Substitutions in a minibinder against a clostridial YolD-like protein

The starting design was an 89-residue helical minibinder against a YolD-like family protein from Clostridia, possibly a single domain of it. All structures and binding effects were predicted from modelled interfaces, and none was measured.

Target: MSIQNRAKIFAPCATLKGYEKAIEAKQRIVVDKIELSEETKEFLDMQLNKINNLLLQKKHPIITVVYFQGDNKNIDEKGEYIQFTGMVAKLNVVSRIIQIVEKRIFFDDIYAITGEEIEL

Starting binder: QDEEEDLESFYDSFKYYYEKSKNPELKRILMYNFIALLIDAVEDDEVSAEDILKFLEEFLSEVSFADFDDEIYDLFKKFMEKLEKKMLQ

Predicted starting complex, target first:
């Protein structure tokens, strides 16, 4: 049974007409990676720091993350956004990876994070 | 050793959220999360089957099979099959 119950395709601020047409044709919807503003990057860094502090206290917060999953990690302009909810297992500030349950996500691919334990 | 501490702290967080939540959908997500983590642990050669069995027993003491939907049950069956193979090694 499918990853779809725990991970969902996310369509951030894109034109809905393209998504609706692709869904009707059963085509994979791929989009360009969205460049985040400096304010958004700073906000995400604060959230990641708060998550890291919770993990240092042996607390594994449940969060919802939206992240970019591309076809090529080097210079990947095409991919899809995934929404996934789960408890944070690990966070490595050196490699800049967060692991949510079994999923390993680069910080630079994160679009948004939400969760009660990391609210401002 | 370190992996056991990771499983223990993860289980403690699972239990905290599971007991605190009044939202059935969140409880279902939490059960799915923990079983998925157990599968990840089974596939890790550095985690012993004995450690996994410990946390399986704690998980089953916290949840009821009556609360498993078909997807969770299928995932749990997959976990048990992988665990059995690991114990034969």
């Amino acid at each position: 049974m499918s990853i779809q119950n725990r991970a969902k395709i996310f369509a951030p601020c894109a034109t809905l007409k393209g998504y609706e047409k692709a869904i009707e044709a059963k085509q994979r919807i791929v989009v360009d990676k969205i460049e985040l503003s400096e304010e958004t990057k700073e906000f995400l860094d604060m959230q990641l720091n708060k998550i890291n502090n919770l993990l240092l206290q042996k607390k594994h917060p449940i969060i919802t993350v939206v992240y970019f999953q591309g076809d090529n990690k080097n210079i990947d302009e095409k991919g899809e956004y995934i929404q996934f909810t789960g408890m944070v297992a690990k966070l490595n500030v050196v490699s800049r990876i967060i692991q949510i349950v079994e999923k390993r996500i680069f910080f630079d691919d994160i679009y948004a994070i939400t969760g009660e334990e990391i609210e401002l | 050793q370190d992996e056991e501490e990771d499983l223990e702290s993860f289980y403690d967080s699972f239990k905290y959220y599971y007991e605190k939540s009044k939202n059935p959908e969140l409880k279902r997500i939490l059960m799915y999360n923990f079983i998925a983590l157990l599968i990840d642990a089974v596939e890790d050669d550095e985690v012993s089957a004995e450690d996994i069995l410990k946390f399986l027993e704690e998980f089953l003491s916290e949840v009821s099979f009556a609360d498993f939907d078909d997807e969770i049950y299928d995932l749990f069956k997959k976990f048990m099959e992988k665990l059995e193979k690991k114990m034969l090694q």

The binder sat on the target mainly through two helices. On helix 1, Ser9 and Ser13 hydrogen-bonded to target His60, Phe10 and Phe14 lay against target Met87, and Tyr17 reached target Pro61, Ile62 and Glu117. On helix 2, Ile29 and Leu30 covered target Thr85, Ile62 and Met87, Asn33 hydrogen-bonded to the Met87 backbone, and Tyr32 rested on target Arg6. Each mutant was compared with the parent, the best design up to that point.

1. Binder Phe14 to Ile and Tyr17 to Asn together brought a large predicted loss in engagement of the target. In the parent, these helix 1 rings covered target Met87, Pro61 and Ile62, and Tyr17 hydrogen-bonded to target Glu117. The mutant could not be placed reliably. Smaller side chains may have left this nonpolar patch uncovered, though the loss could not be assigned to either substitution.

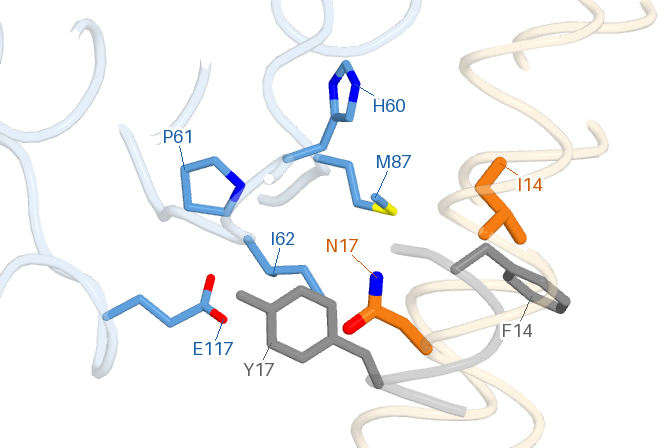
Phe14 to Ile and Tyr17 to Asn near target Ile62, Met87 and Glu117, with old side chains gray, new ones orange and target residues blue. These views use one predicted model apiece and draw its polar contacts as dashes; only those that persist from model to model count as bonds in the text.

2. Ile72 to Glu, on binder helix 4, made the binder less sticky in the model. The isoleucine had only grazed target Arg6, and the glutamate found no lasting partner. The binder shifted, and its Tyr17 came off target Pro61. A charge here may have disturbed the packing of the binder's own helices.

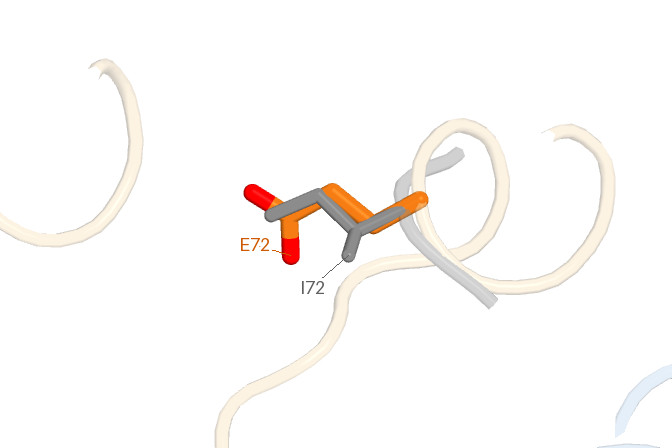
Ile72 to Glu, with no target residue close enough to draw.

3. With binder Phe14 changed to Tyr, the complex was predicted to be about as stable as before. Either ring lay against target Met87, so the added hydroxyl appeared to be tolerated. A salt bridge also formed between binder Glu3 and target Lys90, but the parent was retained.

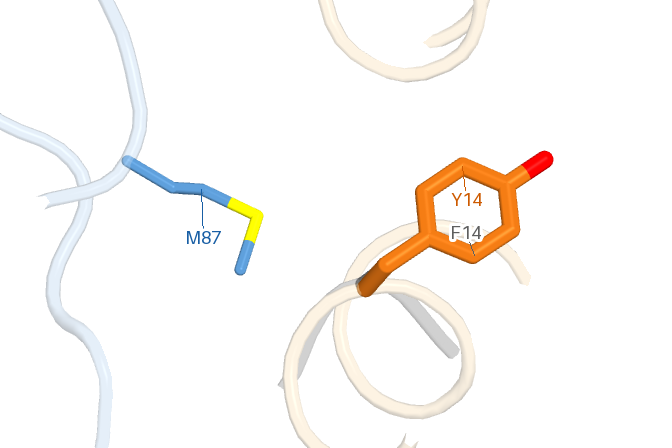
Phe14 to Tyr beside target Met87.

4. The predicted result of Glu71 to Gln, on binder helix 4, was weaker engagement. The glutamate had brushed target Asn5 and Arg6, whereas the glutamine held no regular contact and the binder moved. Losing a negative charge near the arginine may have mattered, although such faint contacts explained little.

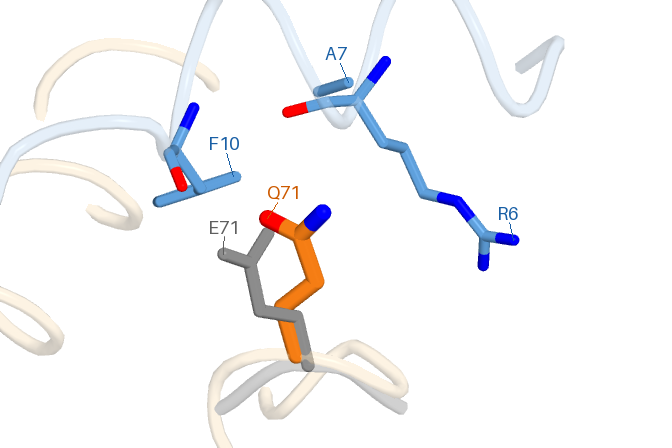
Glu71 to Gln near target Arg6, Ala7 and Phe10.

5. Tyr32 to Glu, on binder helix 2, rendered the binder stickier in the prediction. The tyrosine had simply leaned on target Arg6. The glutamate kept that contact, added a salt bridge to the arginine and also touched target Ile3. Pairing opposite charges was the likely benefit, and this mutant became the parent.

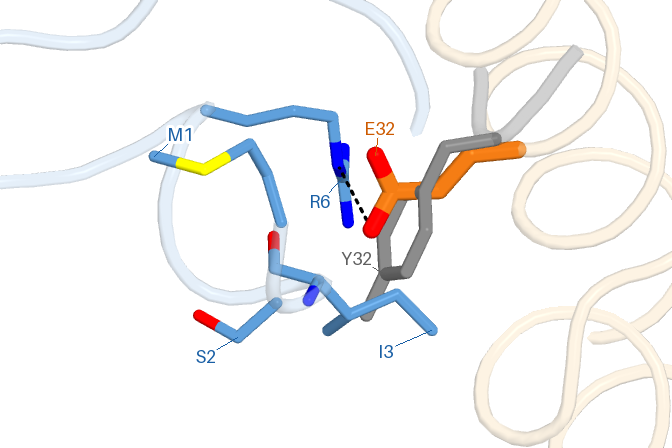
Tyr32 to Glu beside target Ile3 and Arg6.

6. When the binder acquired Lys82 to Ala and Lys86 to Arg, the computed stability of the complex stayed much the same. Neither helix 4 position had a persistent target contact before or after, which fitted the lack of effect. The pair was not kept.

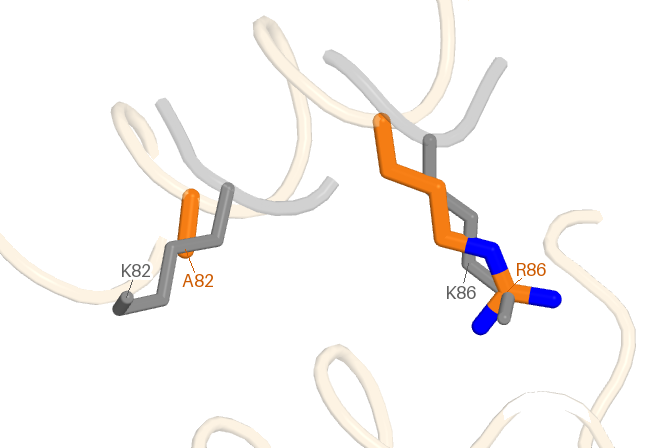
Lys82 to Ala and Lys86 to Arg, with no target residue within drawing range.

7. Leu26 to Phe, on binder helix 2, caused a large loss in predicted engagement. The leucine had only just reached target Ile62, yet the mutant had no dependable binding position. The rigid, wider ring may have crowded the interface or the neighbouring binder helix, so a light contact did not necessarily mean spare room.

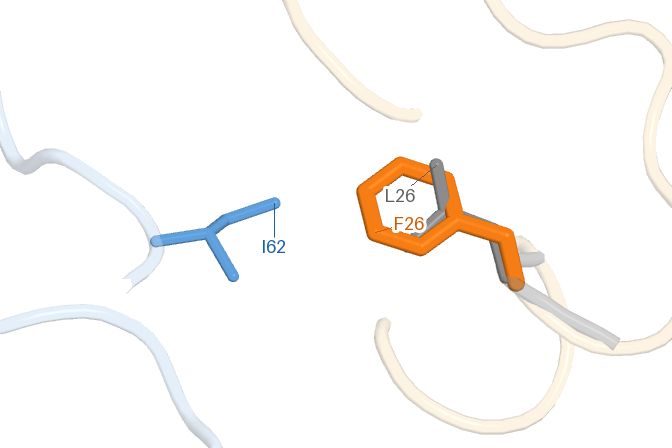
Leu26 to Phe near target Ile62.

8. Ala36 to Tyr, also on binder helix 2, left the binder less sticky as modelled. The alanine had sat at the fringe of target Arg6, Val101 and Glu102. The tyrosine pressed against Val101, but binder Asp40 lost its contact with target Glu102 and its salt bridge to target Arg104. The ring seemed to cost more at Asp40 than it gained locally.

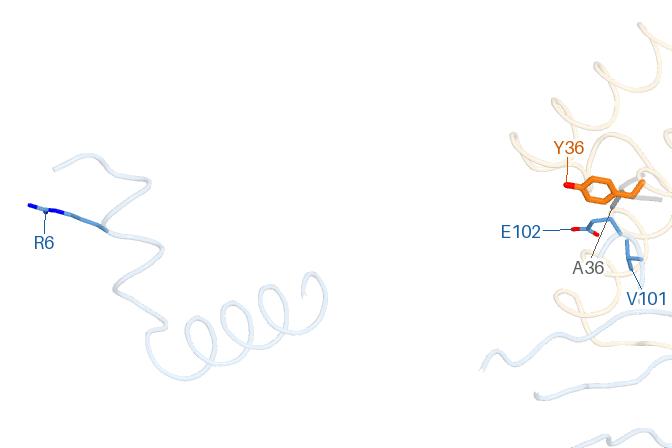
Ala36 to Tyr near target Arg6, Val101 and Glu102.

9. With Ile29 to Met on binder helix 2, the complex was predicted to be more stable. In this parent the isoleucine no longer touched the target consistently, while the methionine settled against target Ile62 and Thr85. Its longer, flexible chain probably reached surface that the branched one could not. The gain came even though binder Glu32 lost its packing and salt bridge with target Arg6. This mutant became the parent.

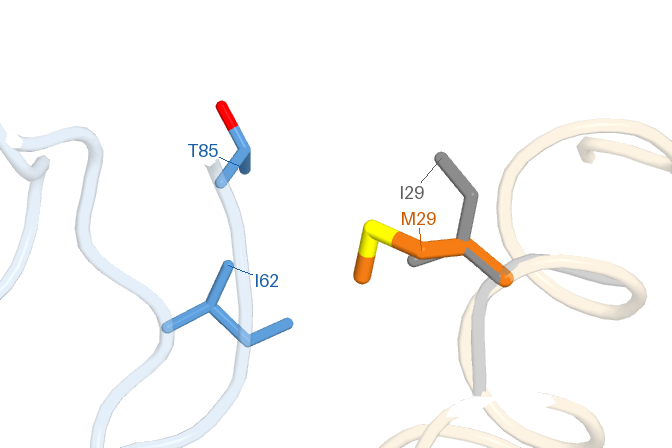
Ile29 to Met beside target Ile62 and Thr85.

10. Asp6 to Leu and Tyr17 to Lys, both on binder helix 1, improved predicted engagement. The aspartate had skimmed target His60 and Lys90, whereas the leucine lay against target Ala89 and Lys90. The lysine kept the tyrosine's contact with target Ile62, added target Met87, and replaced the hydrogen bond to target Glu117 with a salt bridge. Binder Ser9 also gained packing against target His60.

Lysine plausibly suited this spot because its carbon chain could cross nonpolar surface while its charged tip met the acid. Neither substitution was tested alone, and both passed into the new parent.

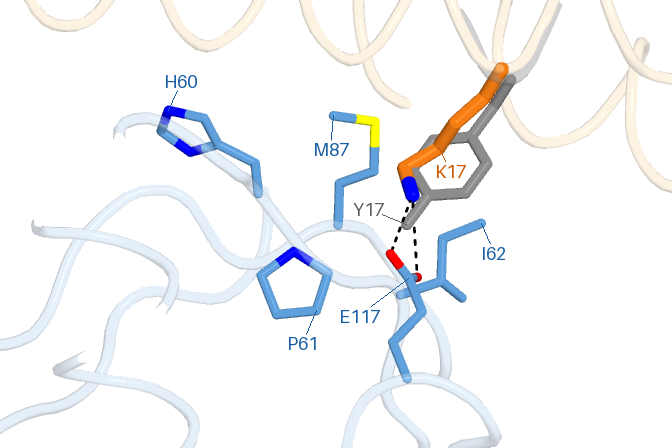
Tyr17 to Lys among target Ile62, Met87 and Glu117.

11. Asn33 to Tyr, on binder helix 2, made the modelled binder far less sticky. The asparagine had hydrogen-bonded to the backbone of target Met87 and touched target Val101. The tyrosine bonded to the backbone of target Thr85 instead and lay across Gly86, Met87 and Val101. The binder shifted, pulling its Met29 off target Ile62 and its Leu30 off target Met87. The ring was probably too large for a site that a short amide had fitted.

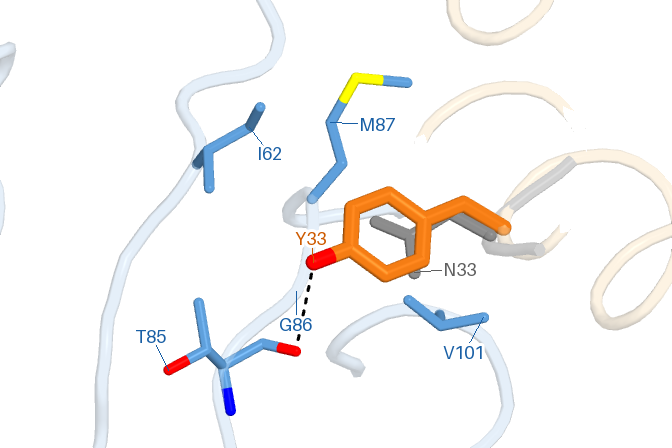
Asn33 to Tyr near target Thr85, Gly86, Met87 and Val101.

12. Given Ser13 to Asp on binder helix 1, the complex was expected to be about as stable as before. Both residues touched target His60 and hydrogen-bonded to its backbone, but the aspartate brought a like charge near target Glu117. Binder Lys17 gained a hydrogen bond to the His60 backbone and left target Met87. These effects may have cancelled, and the serine stayed.

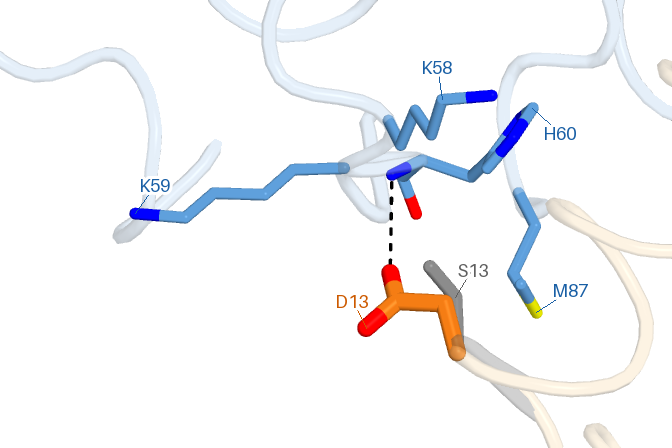
Ser13 to Asp near target Lys58, Lys59 and His60.

13. The outcome of Phe10 to Asp, on binder helix 1, was a large predicted loss. The phenylalanine had nestled among target His60, Met87 and Ala89, with a backbone hydrogen bond to His60. No convincing placement emerged for the mutant. Aspartate removed the ring and put a charge into largely nonpolar surroundings, both likely to be costly.

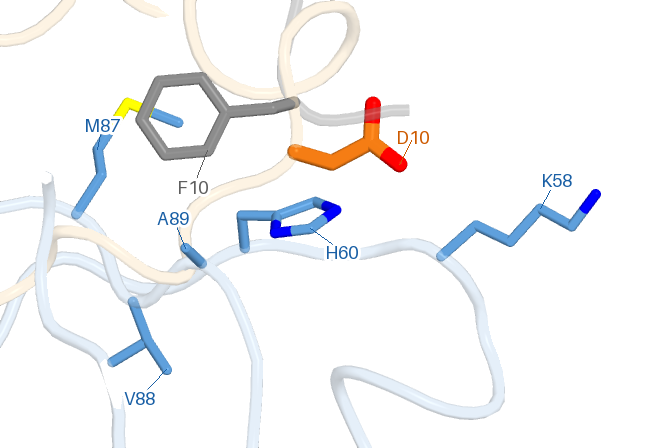
Phe10 to Asp among target His60, Met87 and Ala89.

14. Leu37 to Glu, on binder helix 2, rendered the binder much less sticky in the prediction. The leucine had made only glancing contact with target Ala89, Gln99 and Val101, but the mutant's position on the target was uncertain. The site may have been too sheltered from water to accommodate a carboxylate.

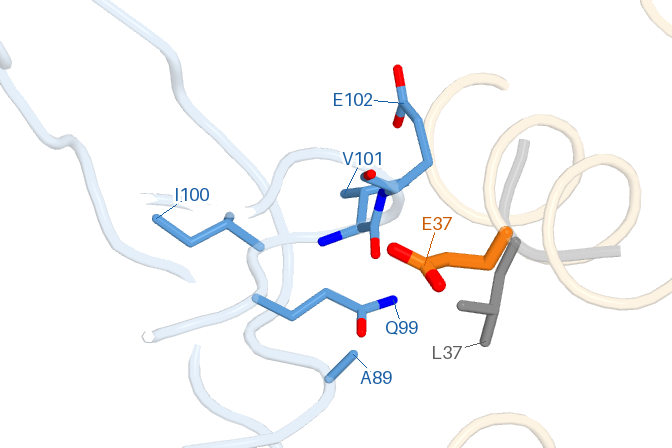
Leu37 to Glu near target Ala89, Gln99 and Val101.

15. With binder Leu37 changed to Phe, the modelled complex was about as stable as the parent's. The ring made firmer contact with target Ala89, while binder Leu6 lost that residue and binder Lys17 lost target Met87. Set beside the glutamate, this suggested that nonpolar character mattered more here than exact shape. The leucine was kept.

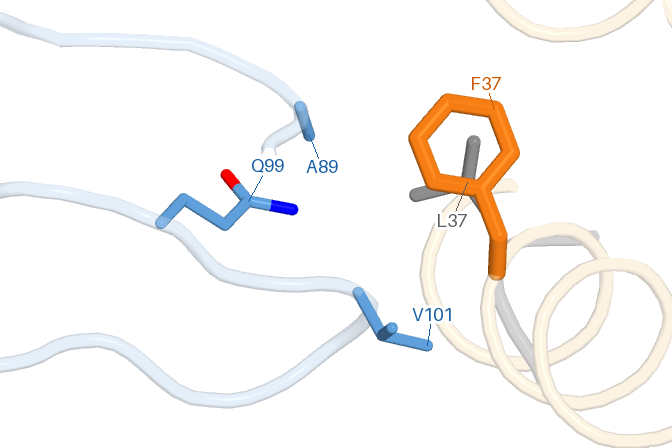
Leu37 to Phe near target Ala89, Gln99 and Val101.

16. Binder Leu6 to Val made no real difference to predicted engagement. The shorter valine gave up the leucine's packing against target Ala89 and Lys90 and only skirted target His60 and Ala89. Close packing here therefore seemed dispensable, though the parent remained in place.

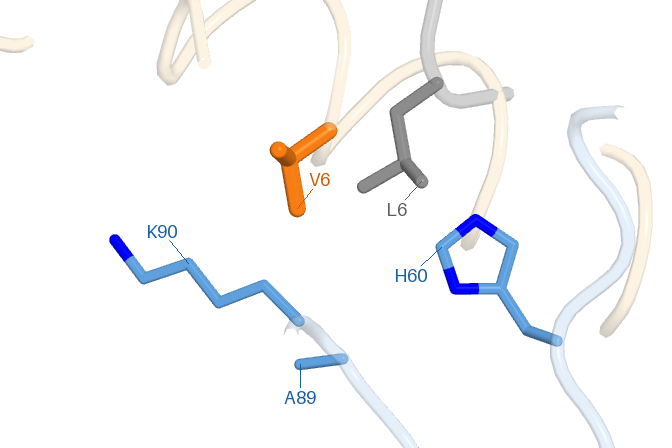
Leu6 to Val near target His60, Ala89 and Lys90.

17. Glu3 to Ala, at the start of binder helix 1, left the binder about as sticky in the model. The salt bridge to target Lys90 disappeared, as did the contact of binder Leu6 with that lysine. An ion pair at the rim, probably exposed to water, appeared to add little. The substitution was not adopted.

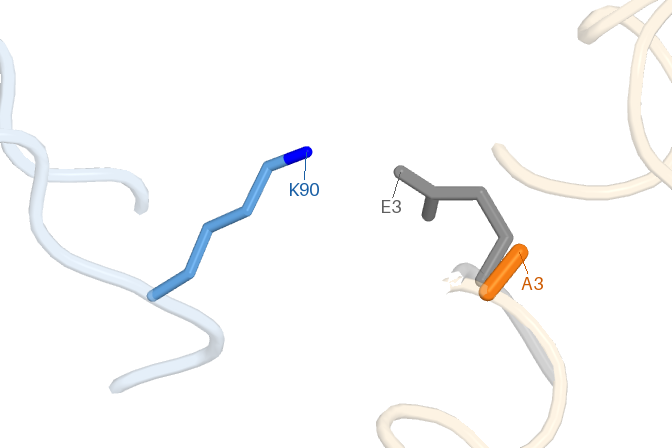
Glu3 to Ala near target Lys90.

18. With binder Ser13 to Asp and Ala36 to Leu together, the complex was predicted to be about as stable as before. The aspartate preserved the serine's contacts with target His60, and binder Lys17 again bonded to that residue's backbone. The leucine rested against target Val101 and Glu102, which the alanine had scarcely reached. Unlike the earlier tyrosine, it did so without loss of the binder's Asp40 contacts, but the pair offered no net benefit and was not kept.

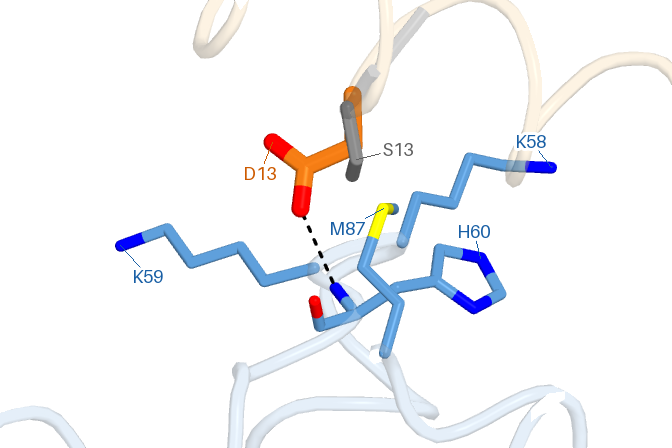
Ser13 to Asp beside target Lys58, Lys59, His60 and Met87.

The best design overall was mutant 10, carrying Asp6 to Leu, Tyr17 to Lys, Ile29 to Met and Tyr32 to Glu. Its interface was modelled with confidence, and it was predicted to bind far better than the starting design.

Final binder: QDEEELLESFYDSFKYKYEKSKNPELKRMLMENFIALLIDAVEDDEVSAEDILKFLEEFLSEVSFADFDDEIYDLFKKFMEKLEKKMLQ

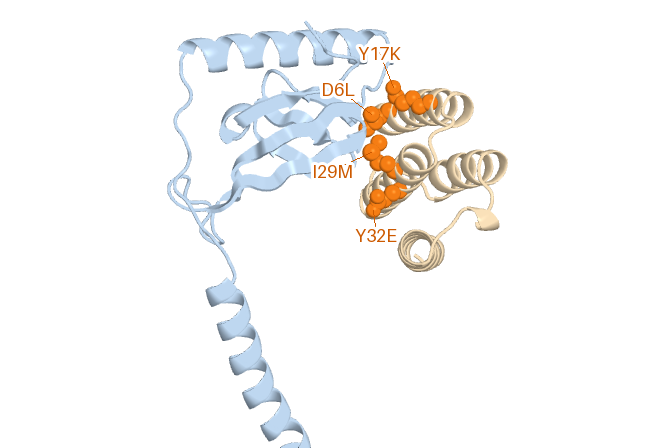
The final complex, with the target pale blue, the binder pale orange and side chains that differ from the start as orange spheres.

The predictions favored nonpolar cover over target Ile62, Met87 and Ala89. In the binder, that meant Phe10, an aromatic ring at 14, Leu26, Leu30, a flexible Met29 and Leu or Phe at 37. Around this patch they favored compact polar residues: Ser9 and Ser or Asp at 13 for target His60, and Asn33 for the target Met87 backbone.

Among the binder's charged residues, the best design paired Lys17 with target Glu117 and Asp40 with target Arg104. Glu32 was preferred to tyrosine, although its salt bridge did not persist, while Glu3 and close packing at position 6 seemed optional.

The predictions disfavored acids at binder positions 10, 37 and 72, aromatic rings at 26, 33 and 36, shrinking 14 and 17 together, and replacing Glu71 with glutamine. Several of these positions hardly touched the target, so sparse contact was a poor sign that a residue could be changed freely.